# Reading an antibody interface with Immunity protein 50

The target is Immunity protein 50 from Jiangella. Its site spans strands, loops and a short helical stretch, and the binder is an antibody Fv.

Target sequence: MTPHSYAAFPSLHDVYLEDSWVLGVFPAEHEVTFRIEAVLTAAHPHYQPPKPGEQYCYALADLQIRSTAPIDHQLSGARPAVDRSGTSDLGNIDTFRPTGPSTWELRGDWGAVTVQHPHVDLALRGTTP

Starting binder: VH: EVHLLESGGNLVQPGGSLRLSCAASGFSFRARIMSWVRQAPGKGLEWVSGVSGDGSTTDYADAVKGRFTITRDNSKNTLYLQMNSLRAEDTAIYYCAKLMSRRITGPFSSWGQGTLVTVSS VL: DIQMTQSPSSLSASVGDRVTITCQASQDIDDNLAWYQQKPGKAPELRIYDASTLFTGVPSRFSGSGSGTDFTFTISSLQPEDIATYYCQQYDSLPLTFGPGTKVDIK

Predicted starting complex, target first:
Amino acid sequence: MTPHSYAAFPSLHDVYLEDSWVLGVFPAEHEVTFRIEAVLTAAHPHYQPPKPGEQYCYALADLQIRSTAPIDHQLSGARPAVDRSGTSDLGNIDTFRPTGPSTWELRGDWGAVTVQHPHVDLALRGTTP
Amino acid sequence: EVHLLESGGNLVQPGGSLRLSCAASGFSFRARIMSWVRQAPGKGLEWVSGVSGDGSTTDYADAVKGRFTITRDNSKNTLYLQMNSLRAEDTAIYYCAKLMSRRITGPFSSWGQGTLVTVSS
Amino acid sequence: DIQMTQSPSSLSASVGDRVTITCQASQDIDDNLAWYQQKPGKAPELRIYDASTLFTGVPSRFSGSGSGTDFTFTISSLQPEDIATYYCQQYDSLPLTFGPGTKVDIK
Repeated sequence: MTPHSYAAFPSLHDVYLEDSWVLGVFPAEHEVTFRIEAVLTAAHPHYQPPKPGEQYCYALADLQIRSTAPIDHQLSGARPAVDRSGTSDLGNIDTFRPTGPSTWELRGDWGAVTVQHPHVDLALRGTTP
Repeated sequence: EVHLLESGGNLVQPGGSLRLSCAASGFSFRARIMSWVRQAPGKGLEWVSGVSGDGSTTDYADAVKGRFTITRDNSKNTLYLQMNSLRAEDTAIYYCAKLMSRRITGPFSSWGQGTLVTVSS
Repeated sequence: DIQMTQSPSSLSASVGDRVTITCQASQDIDDNLAWYQQKPGKAPELRIYDASTLFTGVPSRFSGSGSGTDFTFTISSLQPEDIATYYCQQYDSLPLTFGPGTKVDIK
């Protein structure tokens, strides 16, 4: 198993972004926020045993990526999440990896985000249904 | 980059069997619902079967139920379609496709290039 | 099963023309509709989902609209590389079903 490149960010220790579900993407010039159902591994301080029928421990979180440089985002025309029963998703963060000396890229079915010198925070909000 | 590659398509006689494979990369295969979609020569698209990320839920089109079995091996990032009791109307290009969402029903965000199955006496 | 129909079955247009394709579902599917482009000899590619949302990497000349049973796919200015067959697909319920396709050619 190849180590995750994004383990370079302390706030993403013990998180599997590839298995986490994107609920929304909120871009700005110097920040992009991914609202996600984050997969926490057993070593994570907020880990709880998976709910019945679920493979992982999921926690609702905001993944915030900031930069002093303008963030380049090529997002699909994704709307805020709308569902028939209260939930919806835009797929996973398939990759979050370096593409240059100080350049990182996030990619998935929702689009792509390229950021210089990223500062990355994960703010847990609570459990999801 | 998402990549899906089908293999196993061949010429077979009616009543024969084939096993199709689809090798997946560029995404978390274990997280995603996978499907087979087929296209008869010169015809439109027809959904065949789908399987949940953990393999616990499978669904089939009526035309193939009881004859086809969808499976997956998450340790090998591979999707399978076992096709038994093949008929002439099963002749098609078979595409491996990835659902965009964790919903049981959803659009297909990525497709392989397909593998041709010909059932001919 | 939800039946999908498309109009027209084929069309020819000039480069730069606005192209419109329609799709109808046999019952209300909300906005659970996708549009695919299939170039000759190639696999289908997702262009529009949720009736009107442009998939990542898809040129802005493509658009979709509609809800319920009546849906429209539009290419605002047809380009040579847009020669393809276009399929709608509902994903409101299983079995997932596709329209019969609309072949788009250039005059």

All structures and changes in binding here come from computation, not measurement. Binder residues carry H: (heavy chain) or L: (light chain), target residues have no prefix, and numbering runs sequentially along each chain. Each design modifies the incumbent, the best so far.

## The light-chain loops

Does the design with L:D50->S and L:T53->S bind less well than the starting incumbent? No, it is predicted to bind about as well, so the incumbent stays. L:D50 only grazes R79, and its replacement grazes A81. Serine loosens L:T53's packing against G77. Elsewhere, H:R102 loses its salt bridge to D89 while H:R103 gains one to D83, perhaps compensating.

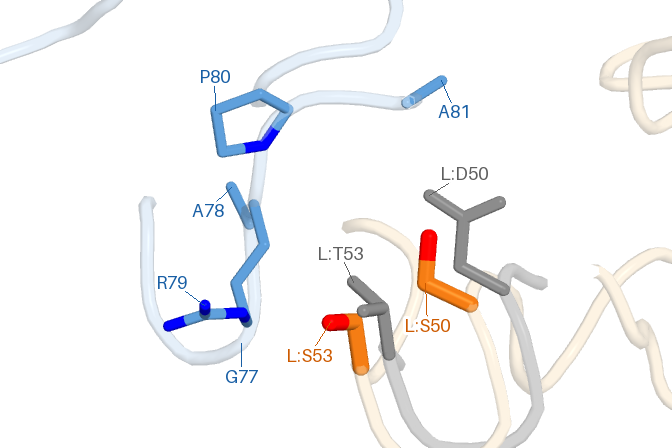
L:D50->S and L:T53->S near G77, R79 and A81, with old side chains gray, new ones orange and target residues blue. Only one of the repeated predictions is pictured each time, with dashes for its possible hydrogen bonds; the description keeps to bonds found in a majority of the models.

What are L:N32->A and L:D50->Y likely to do to binding? Little is expected to change, and neither is kept. Position L:32 has no stable contact either way. The tyrosine hydrogen-bonds to the D89 backbone, possibly offsetting the loss of the H:R102 bridge to D89 and the L:L54 backbone bond to G77.

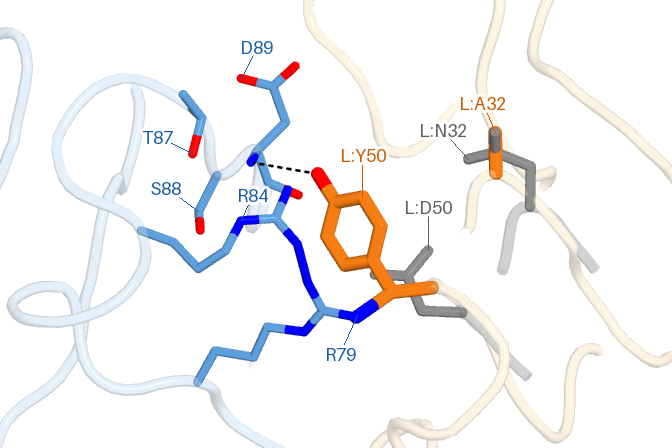
L:N32->A and L:D50->Y near R79, R84 and D89.

## The heavy-chain loops and their light-chain neighbours

Would H:F27->K and H:S28->K compromise the binder's hold? Yes, the predicted hold is far weaker. In the incumbent, H:F27 brushes D94, while H:S28 rests against E18 and hydrogen-bonds to D19. Lysines might seem suited to these acids, but the design cannot be placed reliably, leaving the cause unclear.

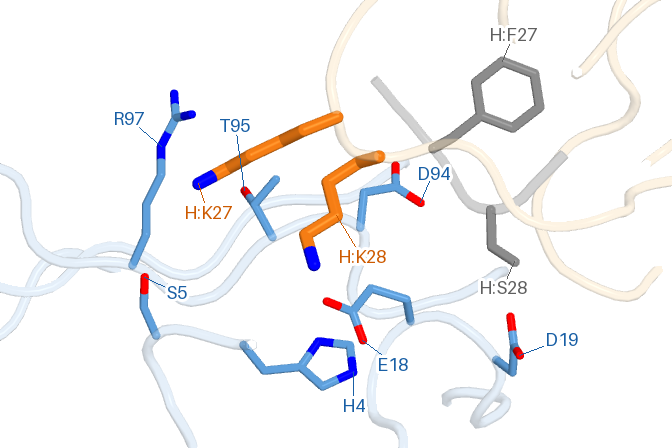
H:F27->K and H:S28->K overlaid on the incumbent's pose near E18, D19 and D94.

Does the design with H:R102->L and L:D50->Y bind less well than the incumbent? Yes, far less well in prediction, with no dependable pose. H:R102 in CDR-H3 lies against W21 and forms salt bridges with E37 and D89, which leucine cannot make. Since L:D50->Y is tolerated in its earlier pairing, suspicion falls on losing the arginine.

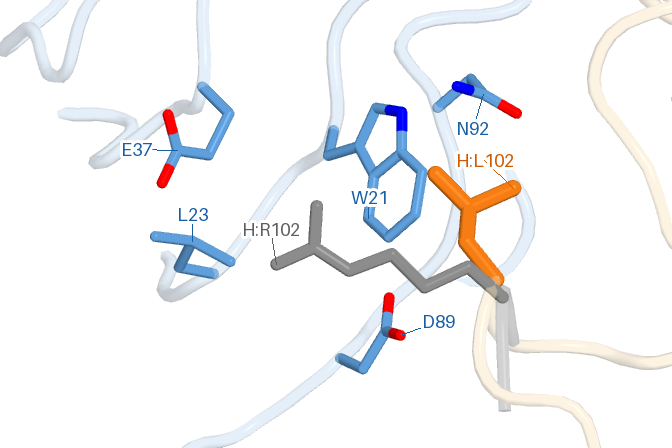
H:R102->L near W21, E37 and D89.

What are H:R102->E and L:D92->T likely to do to binding? They are predicted to diminish it greatly, and no trustworthy complex emerges. L:D92 has no lasting contact to lose. Glutamate at H:102 would face E37 and D89 with their own charge, again suggesting that this position needs a positive side chain.

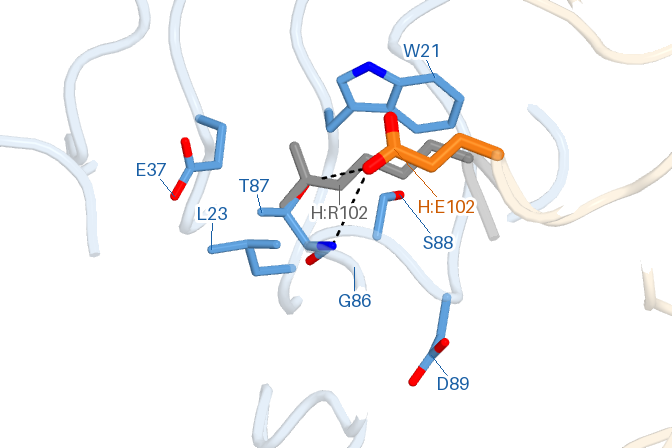
H:R102->E beside W21, E37 and D89.

Would H:L99->G and L:F55->H compromise the hold? Yes, it is expected to weaken. Position H:99 makes no steady contact, and histidine lies against D109 as phenylalanine does. L:D50 gains a hydrogen bond to S88, and H:R102 loses its D89 bridge, a loss tolerated earlier. The contacts explain little, though glycine may loosen CDR-H3.

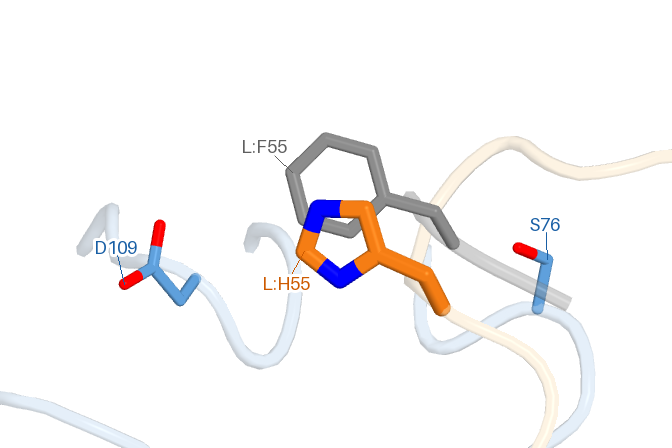
L:F55->H near S76 and D109.

Does the design with H:A31->Y and L:F55->L bind less well than the incumbent? Yes, computed binding is far poorer, and its placement is uncertain. In the incumbent, H:A31 sits against D19 and L:F55 against D109. Tyrosine may be too bulky, or leucine a poor stand-in for the ring; their effects cannot be separated.

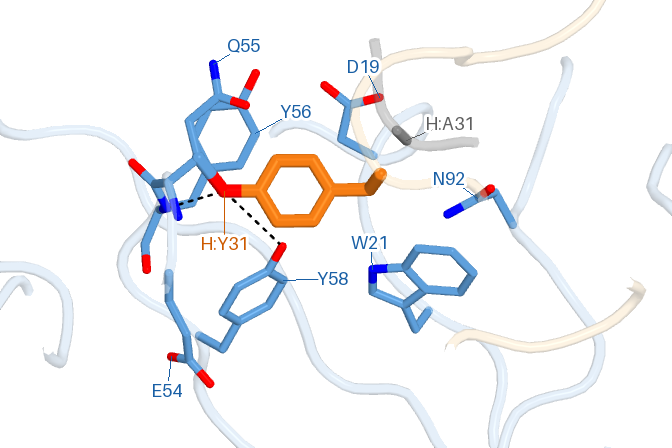
H:A31->Y near D19, W21 and Y56.

## The target loop around R79

What are H:R103->A and L:D31->E likely to do to binding? They are predicted to enhance it, and this design becomes the incumbent. H:R103 has no stable partner, whereas alanine brushes D89. Position L:31 trades a salt bridge with R79 for a hydrogen bond to S85, and L:L54 loses its backbone bond to G77. These contacts do not clearly explain the gain.

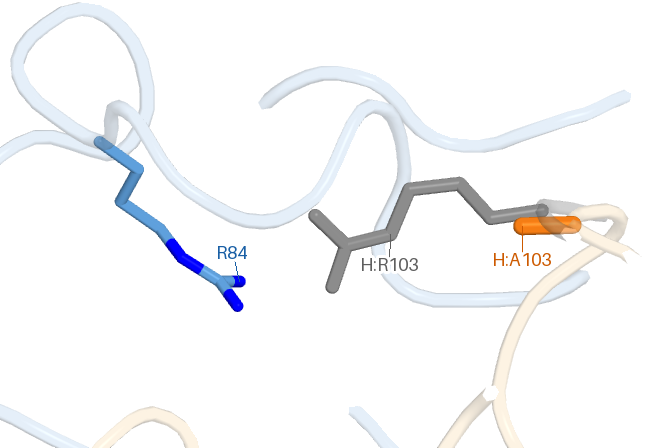
H:R103->A near R84.

Would L:T53->R and L:F55->H compromise the hold? Yes, the modelled hold weakens. Where threonine grazes G77, arginine presses against R79, bringing positive charges together. Histidine only skims S76 and D109, and H:S109 also loses its packing against D109. Both repulsion and looser packing may contribute.

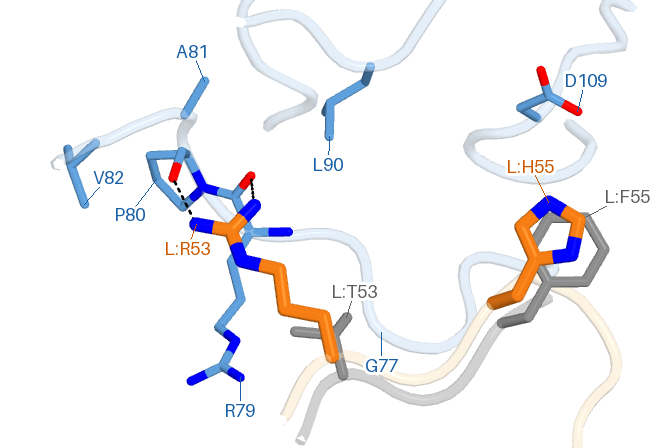
L:T53->R and L:F55->H near G77, R79 and D109.

## Around D94, D109 and W21

Does the design with H:G26->Y and H:K98->R bind less well than the incumbent? No, it is predicted to bind far better, and both substitutions carry forward. Lysine pairs only with D109, while arginine bridges D94 as well, plausibly because its broad guanidinium group can span the acids. The tyrosine lightly touches T95 in addition to D94, and its share of the gain is unknown.

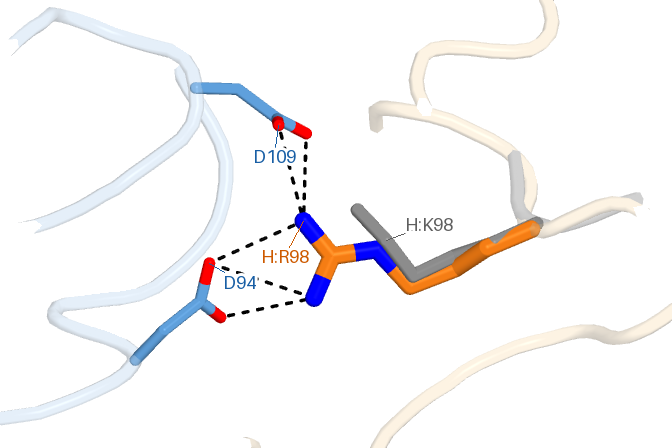
H:K98->R with D94 and D109.

What are H:A31->V and L:L54->E likely to do to binding? They are expected to enhance it, and both join the incumbent. Valine keeps alanine's contact with D19 and reaches W21, a natural partner for a small hydrophobic branch. L:E54 restores the backbone hydrogen bond to G77, which does not directly use its charge, and L:T53 settles against G77 again.

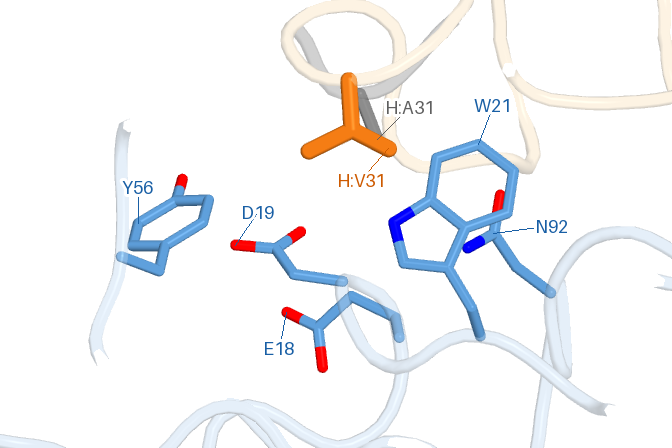
H:A31->V near D19 and W21.

Would H:V31->A and H:R98->K compromise the hold? Yes, severely, according to the prediction. Alanine gives up W21, and lysine gives up D94. Because H:Y26 and L:E54 remain, this reversal supports the value of H:V31 and H:R98 as a pair, without dividing the credit between them.

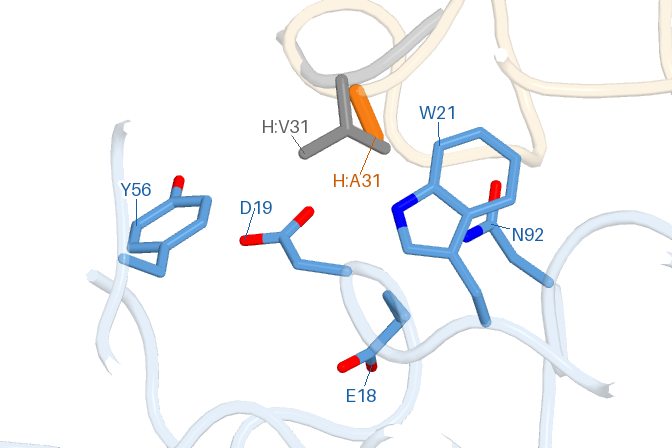
H:V31->A near D19 and W21.

Does the design with H:R30->Y and H:R102->K bind less well than the incumbent? Yes, predicted binding falls sharply. Tyrosine hydrogen-bonds to D19 and Y56 but forfeits H:R30's salt bridges to E18 and D19. Lysine retains W21, E37 and the backbone bond to D89, but loses the D89 salt bridge and packing. A bridge that L:D50 now makes to R84 also disappears. The lost charge pairing plausibly adds up.

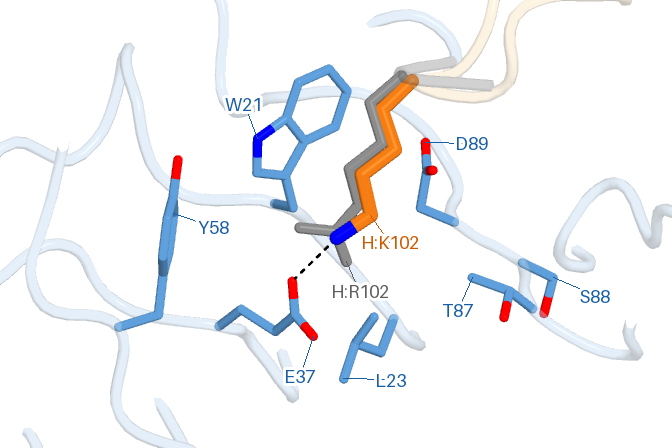
H:R102->K near W21, E37 and D89.

## CDR-H1 and the contacts around D109

What are H:S28->R and L:D50->N likely to do to binding? They are predicted to diminish it. Arginine replaces serine's hydrogen bond to D19 with salt bridges to E18 and D19. Asparagine, however, loses L:D50's bridge to R84 and hydrogen bond to T87. That loss may outweigh the gain, or arginine may carry a cost of its own.

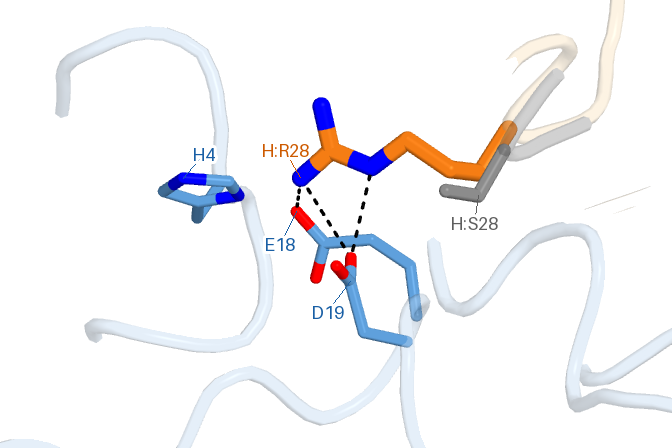
H:S28->R near H4, E18 and D19.

Would H:F27->W and L:T56->V compromise the hold? Yes, a weaker hold is expected. Phenylalanine lies against D94, but tryptophan meets E18 instead, and H:S28 leaves E18 and D19 for N92. The larger ring may be rearranging the loop. Valine, lacking threonine's hydroxyl, keeps G111 but loses S76.

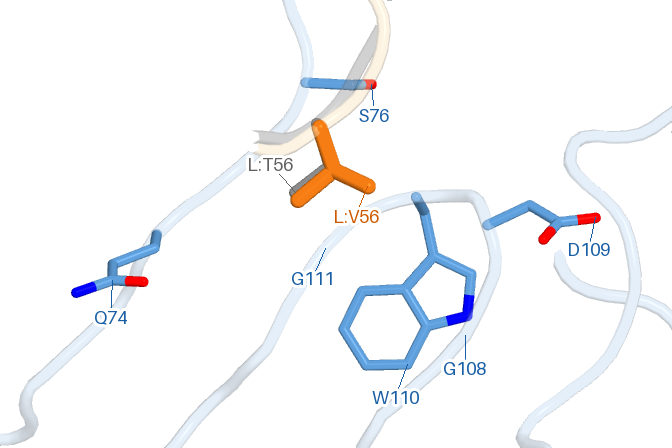
L:T56->V near S76, D109 and G111.

Does the design with H:R98->D and H:R102->L bind less well than the incumbent? Yes, it is computed to bind far less well, with no reliable pose. Neither replacement can reproduce the arginines' bridges, from H:R98 to D94 and D109 and from H:R102 to E37 and D89. Aspartate probably adds repulsion.

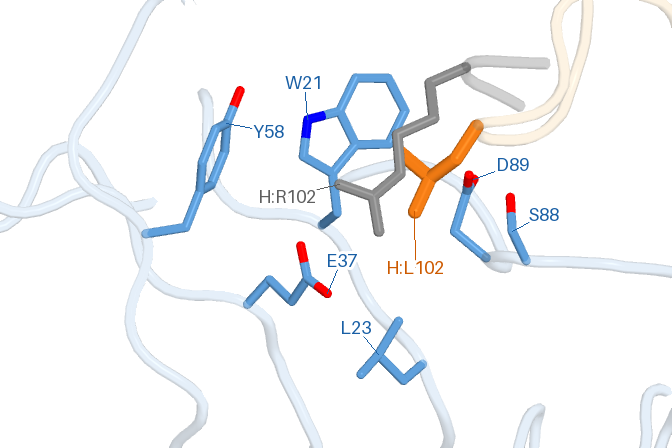
H:R102->L overlaid on the incumbent's pose near W21, E37 and D89.

What are H:S28->Y and H:M100->R likely to do to binding? They are predicted to diminish it greatly. In the incumbent, serine hydrogen-bonds to D19 and methionine rests against D109. Larger residues may crowd these spots, but without a credible complex this remains a guess.

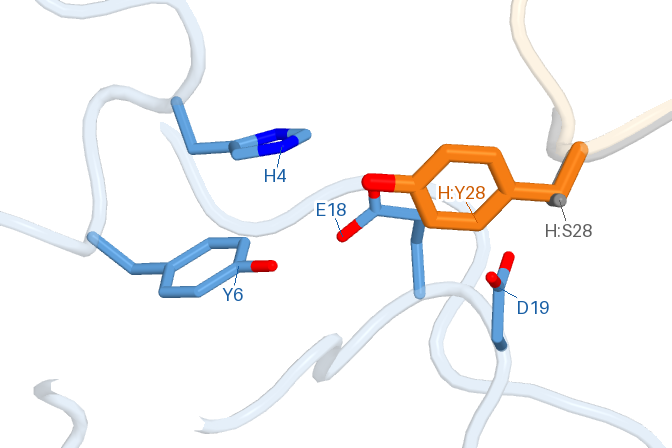
H:S28->Y overlaid on the incumbent's pose near E18 and D19.

## The whole interface

The best design carries H:G26->Y, H:A31->V, H:K98->R, H:R103->A, L:D31->E and L:L54->E. It has a confidently modelled interface and is predicted to bind far better than the start.

Final binder: VH: EVHLLESGGNLVQPGGSLRLSCAASYFSFRVRIMSWVRQAPGKGLEWVSGVSGDGSTTDYADAVKGRFTITRDNSKNTLYLQMNSLRAEDTAIYYCARLMSRAITGPFSSWGQGTLVTVSS VL: DIQMTQSPSSLSASVGDRVTITCQASQDIDENLAWYQQKPGKAPELRIYDASTEFTGVPSRFSGSGSGTDFTFTISSLQPEDIATYYCQQYDSLPLTFGPGTKVDIK

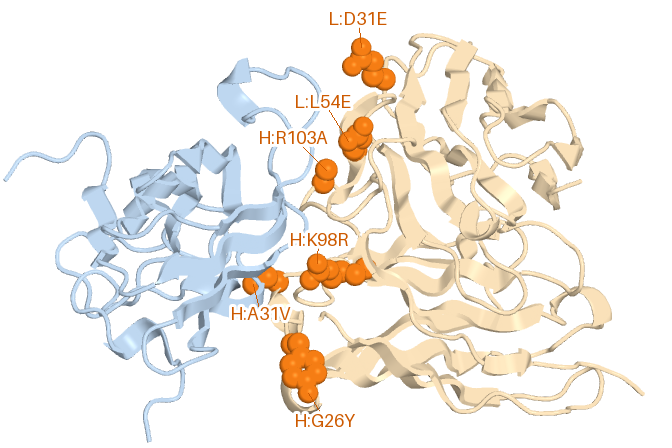
The final complex, with the target pale blue, the binder pale orange and side chains that differ from the start as orange spheres.

The predictions favor arginines placed precisely against the target's acids: H:R30 at E18 and D19, H:R32 and H:R98 at D94 and D109, and H:R102 at E37 and D89 beside W21. Around them, they favor a small polar residue at H:28, a compact hydrophobic one at H:31, and the packing of H:F27, H:M100 and L:F55. CDR-L2 adds an acid at L:50 facing R84, a backbone bond to G77, and threonines at L:53 and L:56.

They disfavor designs that replace the arginines at H:30, H:98 or H:102, enlarge H:27 or H:28, put a ring at H:31, or set a positive charge against R79. Positive charge alone is not enough, since designs adding it at H:27, H:28 or H:100 all have poorer predicted binding. Because the substitutions come in pairs, each preference at a single position remains an inference.